Side-chain swaps in a minibinder against a Marseillevirus DUF1553 protein

A phenylalanine on a target helix, with several binder side chains gathered around it, marks the site examined here. The target is a DUF1553 domain-containing protein from an unclassified Marseillevirus, possibly a single domain of it. All structures and effects on binding are computed, not measured.

Target sequence: MSVEFGSFNELSRCLRSKATSELSSNVIRAVAAKFANAKITSDAEATERLKEAFRQVSYVRNTNNLSNAEQDIVAGSLFECSKTQ

Starting binder, 80 residues: SLAEIDRLIDFALNFKAPNLLKEYGPRVVRRIKRRAKRKVVKLAKGAKTPEDKRLFGQRGWRIVSDVLEEVLKREEAKRS

Structure prediction before any mutation:
């Protein structure tokens, strides 16, 4: 299944609207940078890229791992901001 | 929409359990999808406020996670 994402600015705006109180600006920018202009054509590719995004967010926050709740927020918001074709 | 709900469930299952079909078979996968879809549809029908609609993705993703854990816990108990 394929998904696409818009520009960094477009994706950042969408993520902010979906998770305004749940994700800080630093986290939103890190996630948006990882997915900006991405065209993801397989479920395996989507999974790997999302794992990479989680690692980047953990790095920005200087933590070992994201909580399950935080992962749900990031993943669910990204899904809502993806473009379906 | 129902198509978007199906996409959410498939996306979440592929992320959280990429080997689900191989490890548990089509019957278990269908059970998880059916239960998750019922609950996500209910979430969508109950989304009245702008806040509910804003949080749909987050809450839908959580539902799929919870259903997956619940069903797999039961399947693993059968193997004990």
């Amino acid at each position: 299944m394929s998904v696409e994402f818009g520009s960094f600015n477009e994706l950042s705006r969408c993520l902010r609207s979906k998770a305004t109180s749940e994700l800080s600006s630093n986290v939103i920018r890190a996630v948006a940078a990882k997915f900006a202009n991405a065209k993801i054509t397989s479920d395996a590719e989507a999974t790997e890229r999302l794992k990479e995004a989680f690692r980047q967010v953990s790095y920005v926050r200087n933590t070992n791992n994201l909580s399950n709740a935080e992962q749900d927020i990031v993943a669910g918001s990204l899904f809502e901001c993806s473009k379906t074709q | 929409s129902l198509a978007e709900i199906d996409r959410l469930i498939d996306f979440a299952l592929n992320f959280k359990a990429p080997n689900l079909l191989k490890e548990y078979g089509p019957r278990v996968v269908r059970r998880i999808k059916r239960r998750a879809k019922r609950k996500v549809v209910k979430l969508a029908k109950g989304a009245k406020t702008p806040e509910d609609k804003r949080l749909f993705g987050q809450r839908g993703w959580r539902i799929v996670s919870d259903v997956l854990e619940e069903v797999l816990k039961r399947e693993e108990a059968k193997r004990s």

The binder's first helix lies against that phenylalanine, target Phe79, and reaches Leu50 and Phe54, while its fourth helix meets target Lys18, Glu22 and the stretch from Asp72 to Gly76. Each mutant is made from and compared with the parent sequence, meaning the best design so far. Swaps are always in the binder.

The first swap, Gly57→His, replaces a residue that only grazes target Gly76 and Glu80. This form is predicted to grip the target far less tightly. No reliable binding arrangement emerges, perhaps because a ring cannot fit where glycine lets the helices approach.

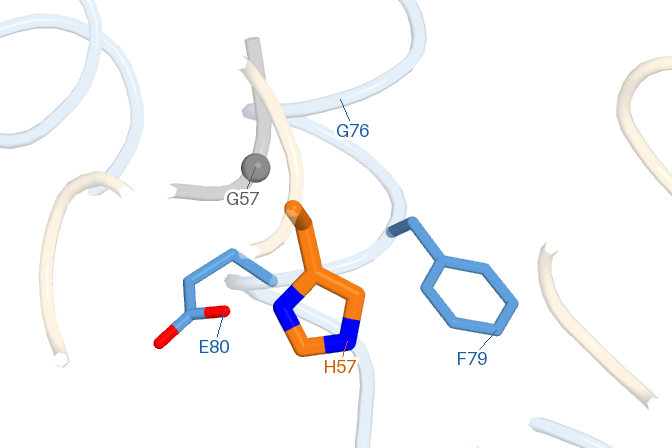
Gly57→His near target Gly76, Phe79 and Glu80, with the old side chain gray, the new one orange and target residues blue. Each close-up shows one of several predicted models, with close polar atoms joined by dashes; the text follows the consensus of the predictions, so the two can differ.

Phe11→Trp enlarges a ring that rests against target Phe79. Judged against the parent sequence, the modelled hold is much firmer. The indole keeps Phe79 and reaches target Met1 and Ala46, probably covering more nonpolar surface, and binder Gln58 gains a hydrogen bond to target Ser77. This mutant becomes the parent sequence.

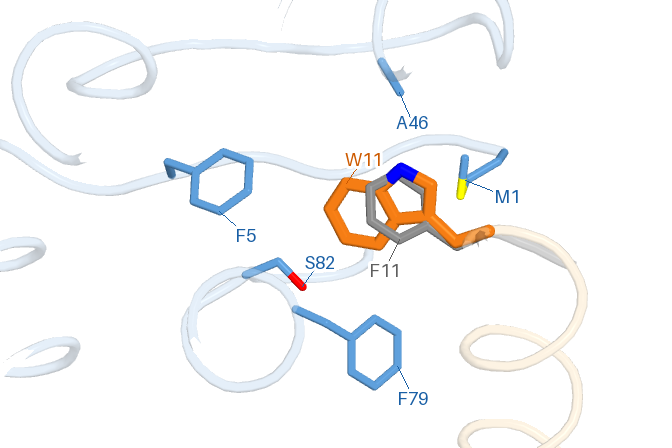
Phe11→Trp among target Met1, Phe5, Ala46 and Phe79.

Trp61→His and Ser65→Tyr come together. The tryptophan covers target Asp72, Ala75 and Gly76, and the serine brushes Asp72. The prediction is a far weaker binder, with no dependable placement. Lost ring surface at 61 or crowding at 65 could be responsible.

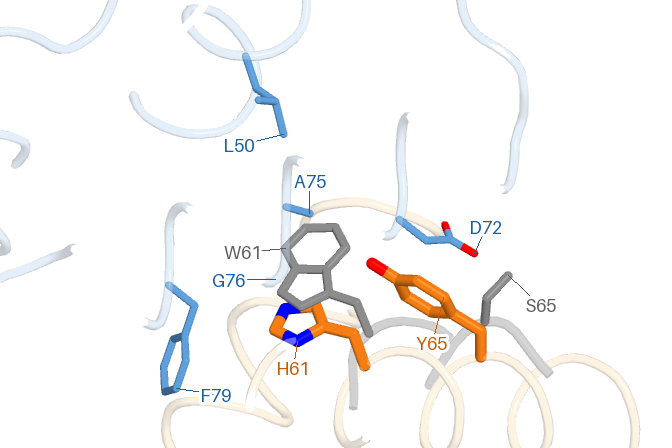
Trp61→His and Ser65→Tyr, with target Leu50, Asp72, Ala75 and Gly76.

Glu4→Lys is paired with Arg54→His. Glu4 touches target Phe79 near the like-charged Glu80, while Arg54 contacts target Ser17, hydrogen-bonds to the Lys18 backbone and forms a salt bridge with Glu22. This form is expected to grip less tightly. Lys4 gains a salt bridge to Glu80, but the shorter His54 gives up both of arginine's polar links, a loss that plausibly outweighs the gain.

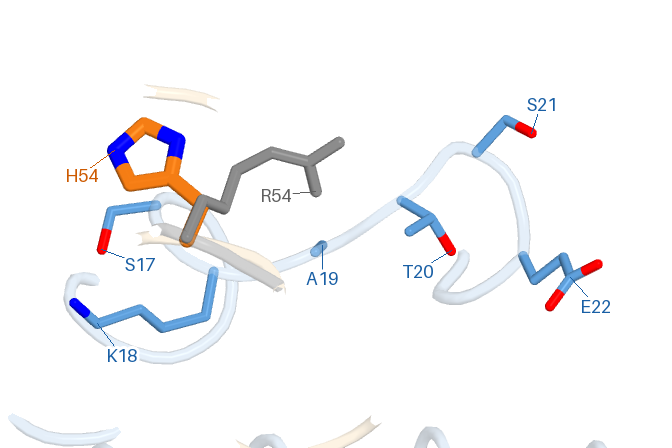
Arg54→His beside target Ser17, Lys18 and Glu22.

The next mutant combines Leu8→Tyr, Phe15→Tyr and Leu55→Met. Leu8 touches target Phe79, Phe15 lies against target Thr47, Leu50, Lys51 and Phe54, and Leu55 skims Lys18 and Glu22. Its computed hold is much looser. Both tyrosines keep the old contacts, and Tyr15 adds a hydrogen bond to target Gln71, but binder Glu4 leaves Phe79 and Gln58 loses Ser77. The added bulk may shift the binder, though no single swap can be blamed.

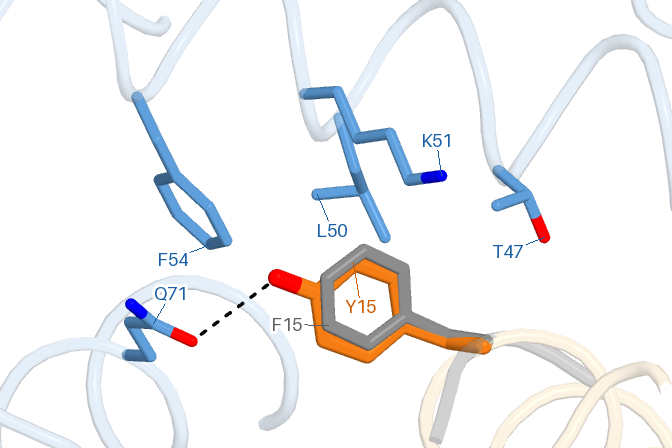
Phe15→Tyr with target Thr47, Leu50, Lys51, Phe54 and Gln71.

Arg7→His and Asn14→Phe alter polar residues of the first helix. Arg7 touches target Phe79 and Thr84 and hydrogen-bonds to Ser82, while Asn14 hydrogen-bonds to target Thr47 and the Asp43 backbone. Binding is predicted to be far weaker. His7 retains only Phe79, and Phe14 lies against Asp43, Ala44 and Thr47 without bonding, suggesting that rings substitute poorly for these polar links.

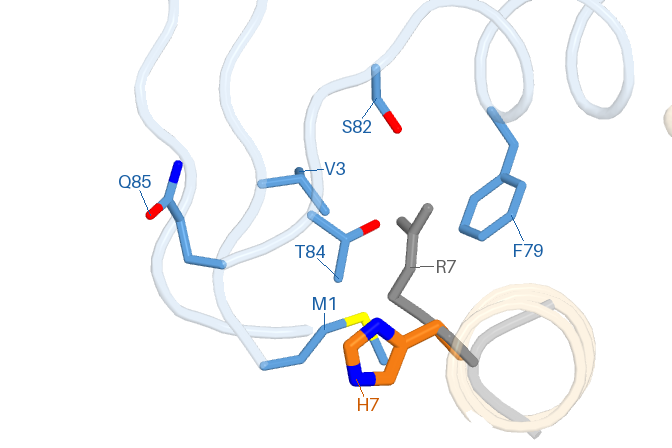
Arg7→His near target Phe79, Ser82 and Thr84.

Phe56→Lys changes a residue in only marginal contact with target Glu80. The modelled grip is far less tight. Lysine forms no salt bridge there, and binder Arg54 loses its own with target Glu22. The contacts hardly explain so large a drop, although the phenylalanine may support the binder's fold.

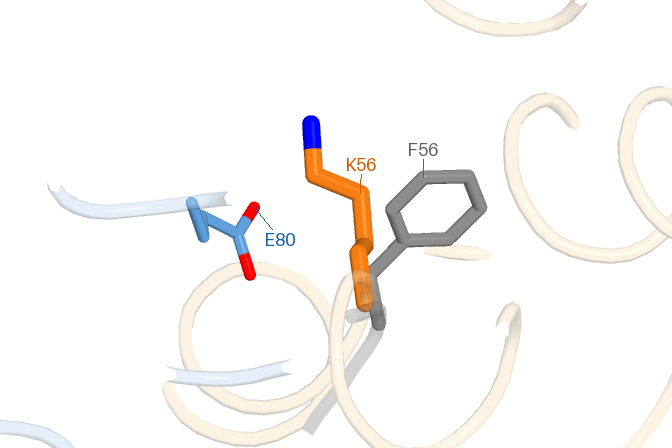
Phe56→Lys near target Glu80.

Glu4→Lys returns, now with Asp10→Asn. Glu4 sits against target Phe79 and near Glu80, and Asp10 has no lasting target contact. The predicted hold is firmer, and this mutant becomes the parent sequence. Lys4 keeps Phe79 and pairs with Glu80, which also bonds to the backbone of binder Gly57, while Asn10 stays clear of the target. Turning repulsion into attraction is a likely reason, but neither swap is tested alone.

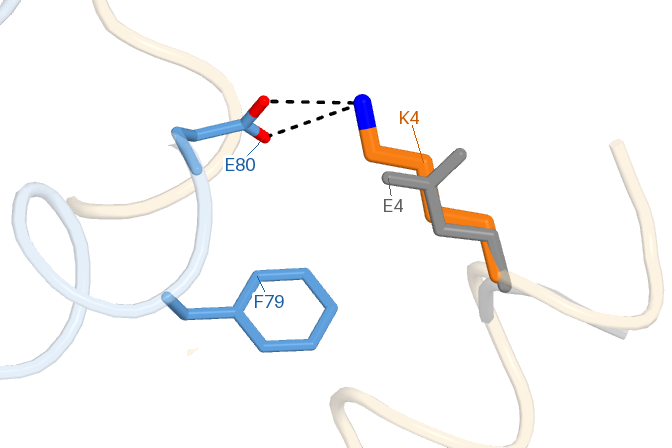
Glu4→Lys beside target Phe79 and Glu80.

Lys4→Met replaces the lysine that touches target Phe79 and pairs with Glu80. The computed result is a weaker binder. Methionine keeps Phe79, but the salt bridge and the Gly57 backbone bond disappear, implying that the positive charge matters beyond side-chain length.

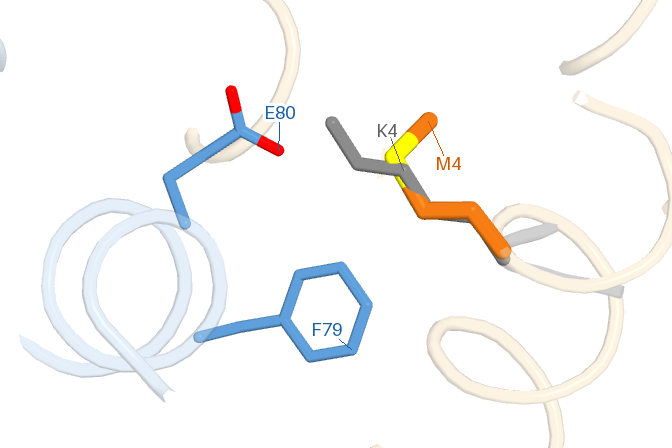
Lys4→Met beside target Phe79 and Glu80.

Gly57→Arg accompanies Arg62→Ile. The glycine's backbone bonds to target Glu80, and Arg62 forms a salt bridge with target Asp72. This form is predicted to grip far less tightly and finds no convincing position. Crowding at 57 would fit the histidine result, though removing the Asp72 partner may also contribute.

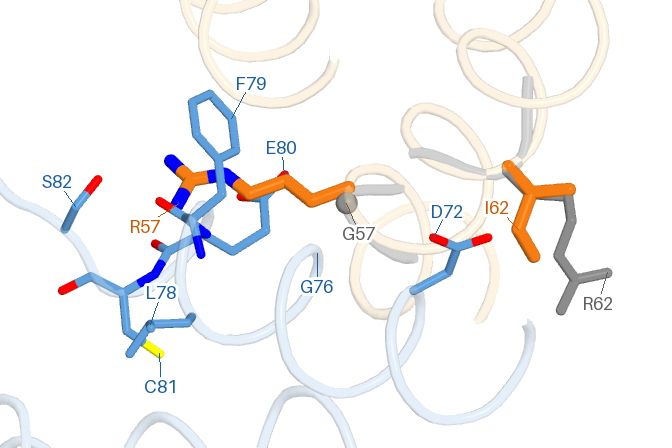
Gly57→Arg and Arg62→Ile laid onto the parent sequence's pose, with target Asp72, Gly76, Phe79 and Glu80.

Phe15→Leu, Trp61→Tyr and Arg74→Lys are made at once. Phe15 meets target Thr47, Leu50, Lys51 and Phe54, Trp61 covers target Asp72, Ala75 and Gly76, and Arg74 makes no consistent contact. The modelled hold is firmer, and all three swaps enter the parent sequence. Leu15 keeps Leu50 and Phe54, Tyr61 keeps the tryptophan's partners, and Lys74 stays off the interface. Binder Trp11 gains target Val3 and a hydrogen bond to Asp43, and Arg7 bonds to Ser82, although the Gly57 backbone bond is lost. Smaller side chains may let the first helix settle better, but the credit cannot be divided.

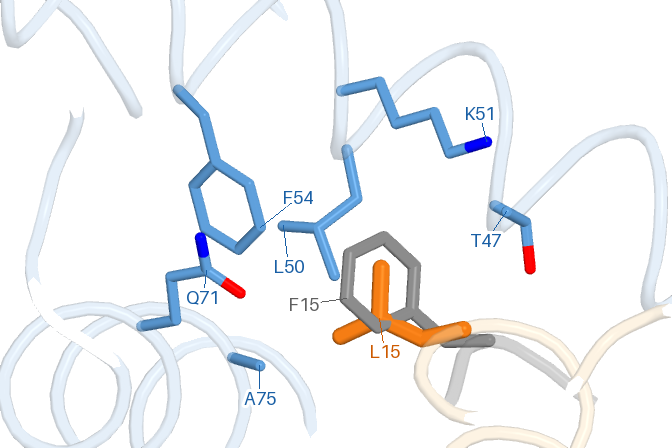
Phe15→Leu with target Thr47, Leu50, Lys51 and Phe54.

Gln58→Arg changes a residue that touches target Ile73 and hydrogen-bonds to Ser77 and the Lys18 backbone. Predicted binding is about level with the parent sequence, which is retained. Arginine keeps Ile73 and the backbone bond and trades Ser77 for a salt bridge with Glu22, apparently an even exchange.

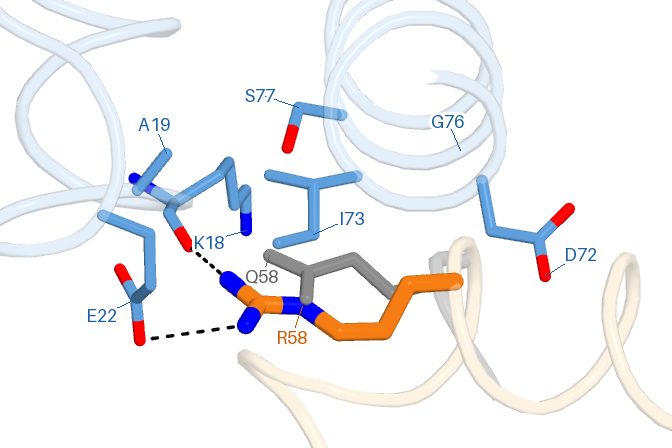
Gln58→Arg among target Lys18, Glu22, Ile73 and Ser77.

Leu55→Asp and Ser65→Leu affect residues that merely brush target Glu22 and Asp72, respectively. This form is expected to grip far less tightly. Both new side chains remain peripheral, while binder Arg7 loses target Ser82 and Thr84, and Trp11 shifts from target Phe5 toward Met1. A carboxylate near Glu22 may be unfavorable, but the local contacts leave the cause unclear.

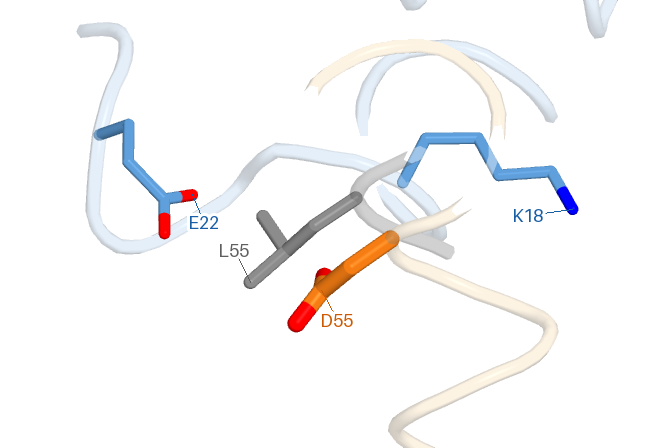
Leu55→Asp near target Lys18 and Glu22.

Gln58→Gly removes the side chain that links target Lys18, Ile73 and Ser77. The computed hold is much looser. Glycine makes only glancing contacts, and binder Arg7 and Trp11 also lose their hydrogen bonds to Ser82 and Asp43, suggesting that Gln58 helps position the whole binder.

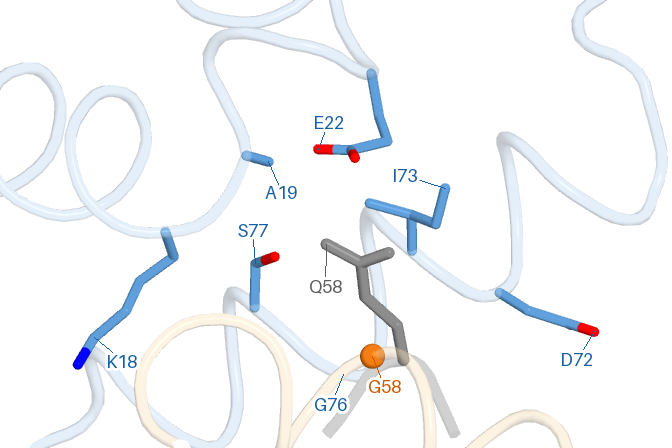
Gln58→Gly among target Lys18, Ile73 and Ser77.

Leu15→Ile, Gln58→Ser and Tyr61→Phe are combined. Leu15 touches target Leu50 and Phe54, Gln58 bonds to Lys18 and Ser77, and Tyr61 covers Asp72, Ala75 and Gly76. The prediction is a far weaker binder. Ile15 loses Phe54, Phe61 loses Gly76, and Ser58 keeps only Ile73. Serine is probably too short for glutamine's bonds, though any of the swaps may contribute.

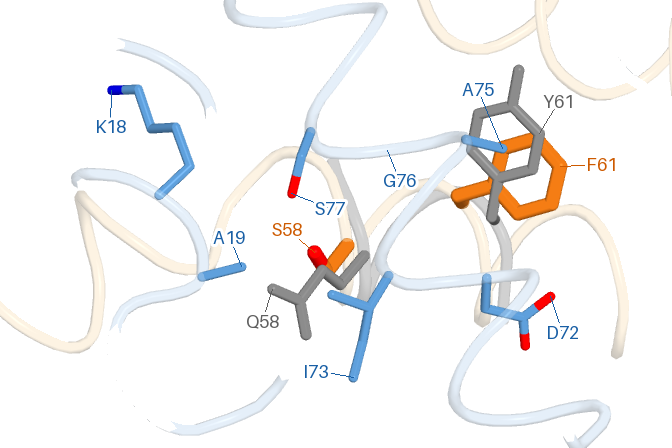
Gln58→Ser and Tyr61→Phe with target Lys18, Asp72, Ile73, Ala75, Gly76 and Ser77.

Gln58→Trp puts a large ring in place of the amide bonded to target Lys18 and Ser77. The modelled grip is far less tight. Tryptophan touches Ile73 but makes neither bond, and binder Trp11 loses target Phe5 and Asp43. Among the residues tried at 58, those that reach the Lys18 backbone fare best, so that bond appears more important than bulk.

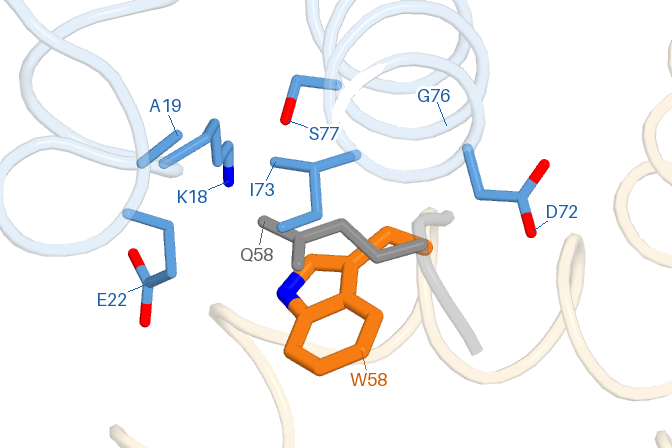
Gln58→Trp among target Lys18, Ile73 and Ser77.

Leu8→Glu is paired with Arg54→Trp. Leu8 rests against target Phe79, and Arg54 binds target Glu22 and the Lys18 backbone. The predicted hold is much looser, with no trustworthy binding geometry. A charge beside Phe79 and the loss of arginine's polar links are both plausible causes.

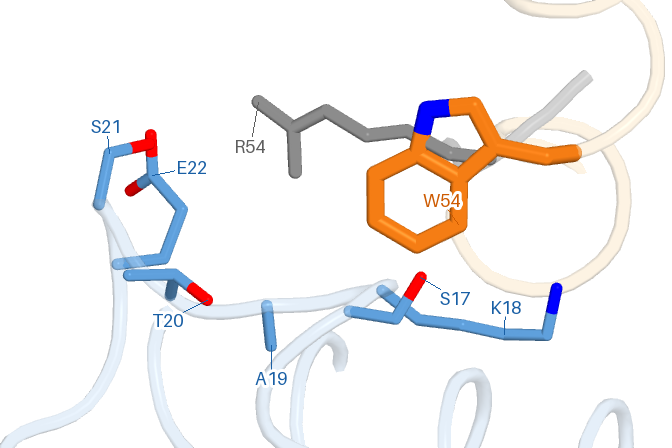
Arg54→Trp near target Ser17, Lys18 and Glu22.

The best design overall carries Glu4→Lys, Asp10→Asn, Phe11→Trp, Phe15→Leu, Trp61→Tyr and Arg74→Lys. It is predicted to bind far better than the starting binder, through a confidently modelled interface.

Final binder: SLAKIDRLINWALNLKAPNLLKEYGPRVVRRIKRRAKRKVVKLAKGAKTPEDKRLFGQRGYRIVSDVLEEVLKKEEAKRS

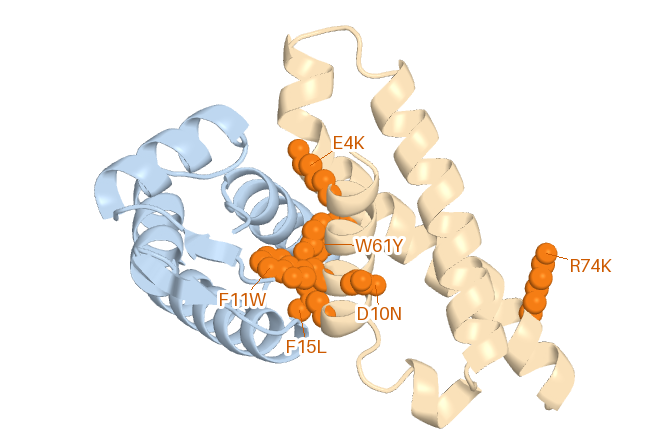
The final complex, with the target pale blue, the binder pale orange and side chains that differ from the start as orange spheres.

The predictions favor a binder that surrounds target Phe79 with Lys4, Arg7, Leu8 and Trp11. Position 11 suits a large aromatic that also reaches target Val3, Phe5, Ala46 and Asp43, and position 4 suits a positive charge facing Glu80. The best design also keeps Arg7 bonded to target Ser82 and Asn14 to Thr47, and sets leucine at 15 against Leu50 and Phe54.

On the fourth helix, the predictions favor long hydrogen-bond donors directed at the target's Lys18 backbone, with arginine at 54, also pairing with Glu22, and glutamine or arginine at 58. Tyrosine or tryptophan at 61 covers target Ala75 and Gly76, while binder Lys16 and Arg62 complement Asp72. They argue against a bulky residue at 57, a short side chain or a ring at 58, lysine in place of Phe56, and combinations that trade polar links for rings. Even positions with little target contact, such as 55 and 65, should not be assumed free to change.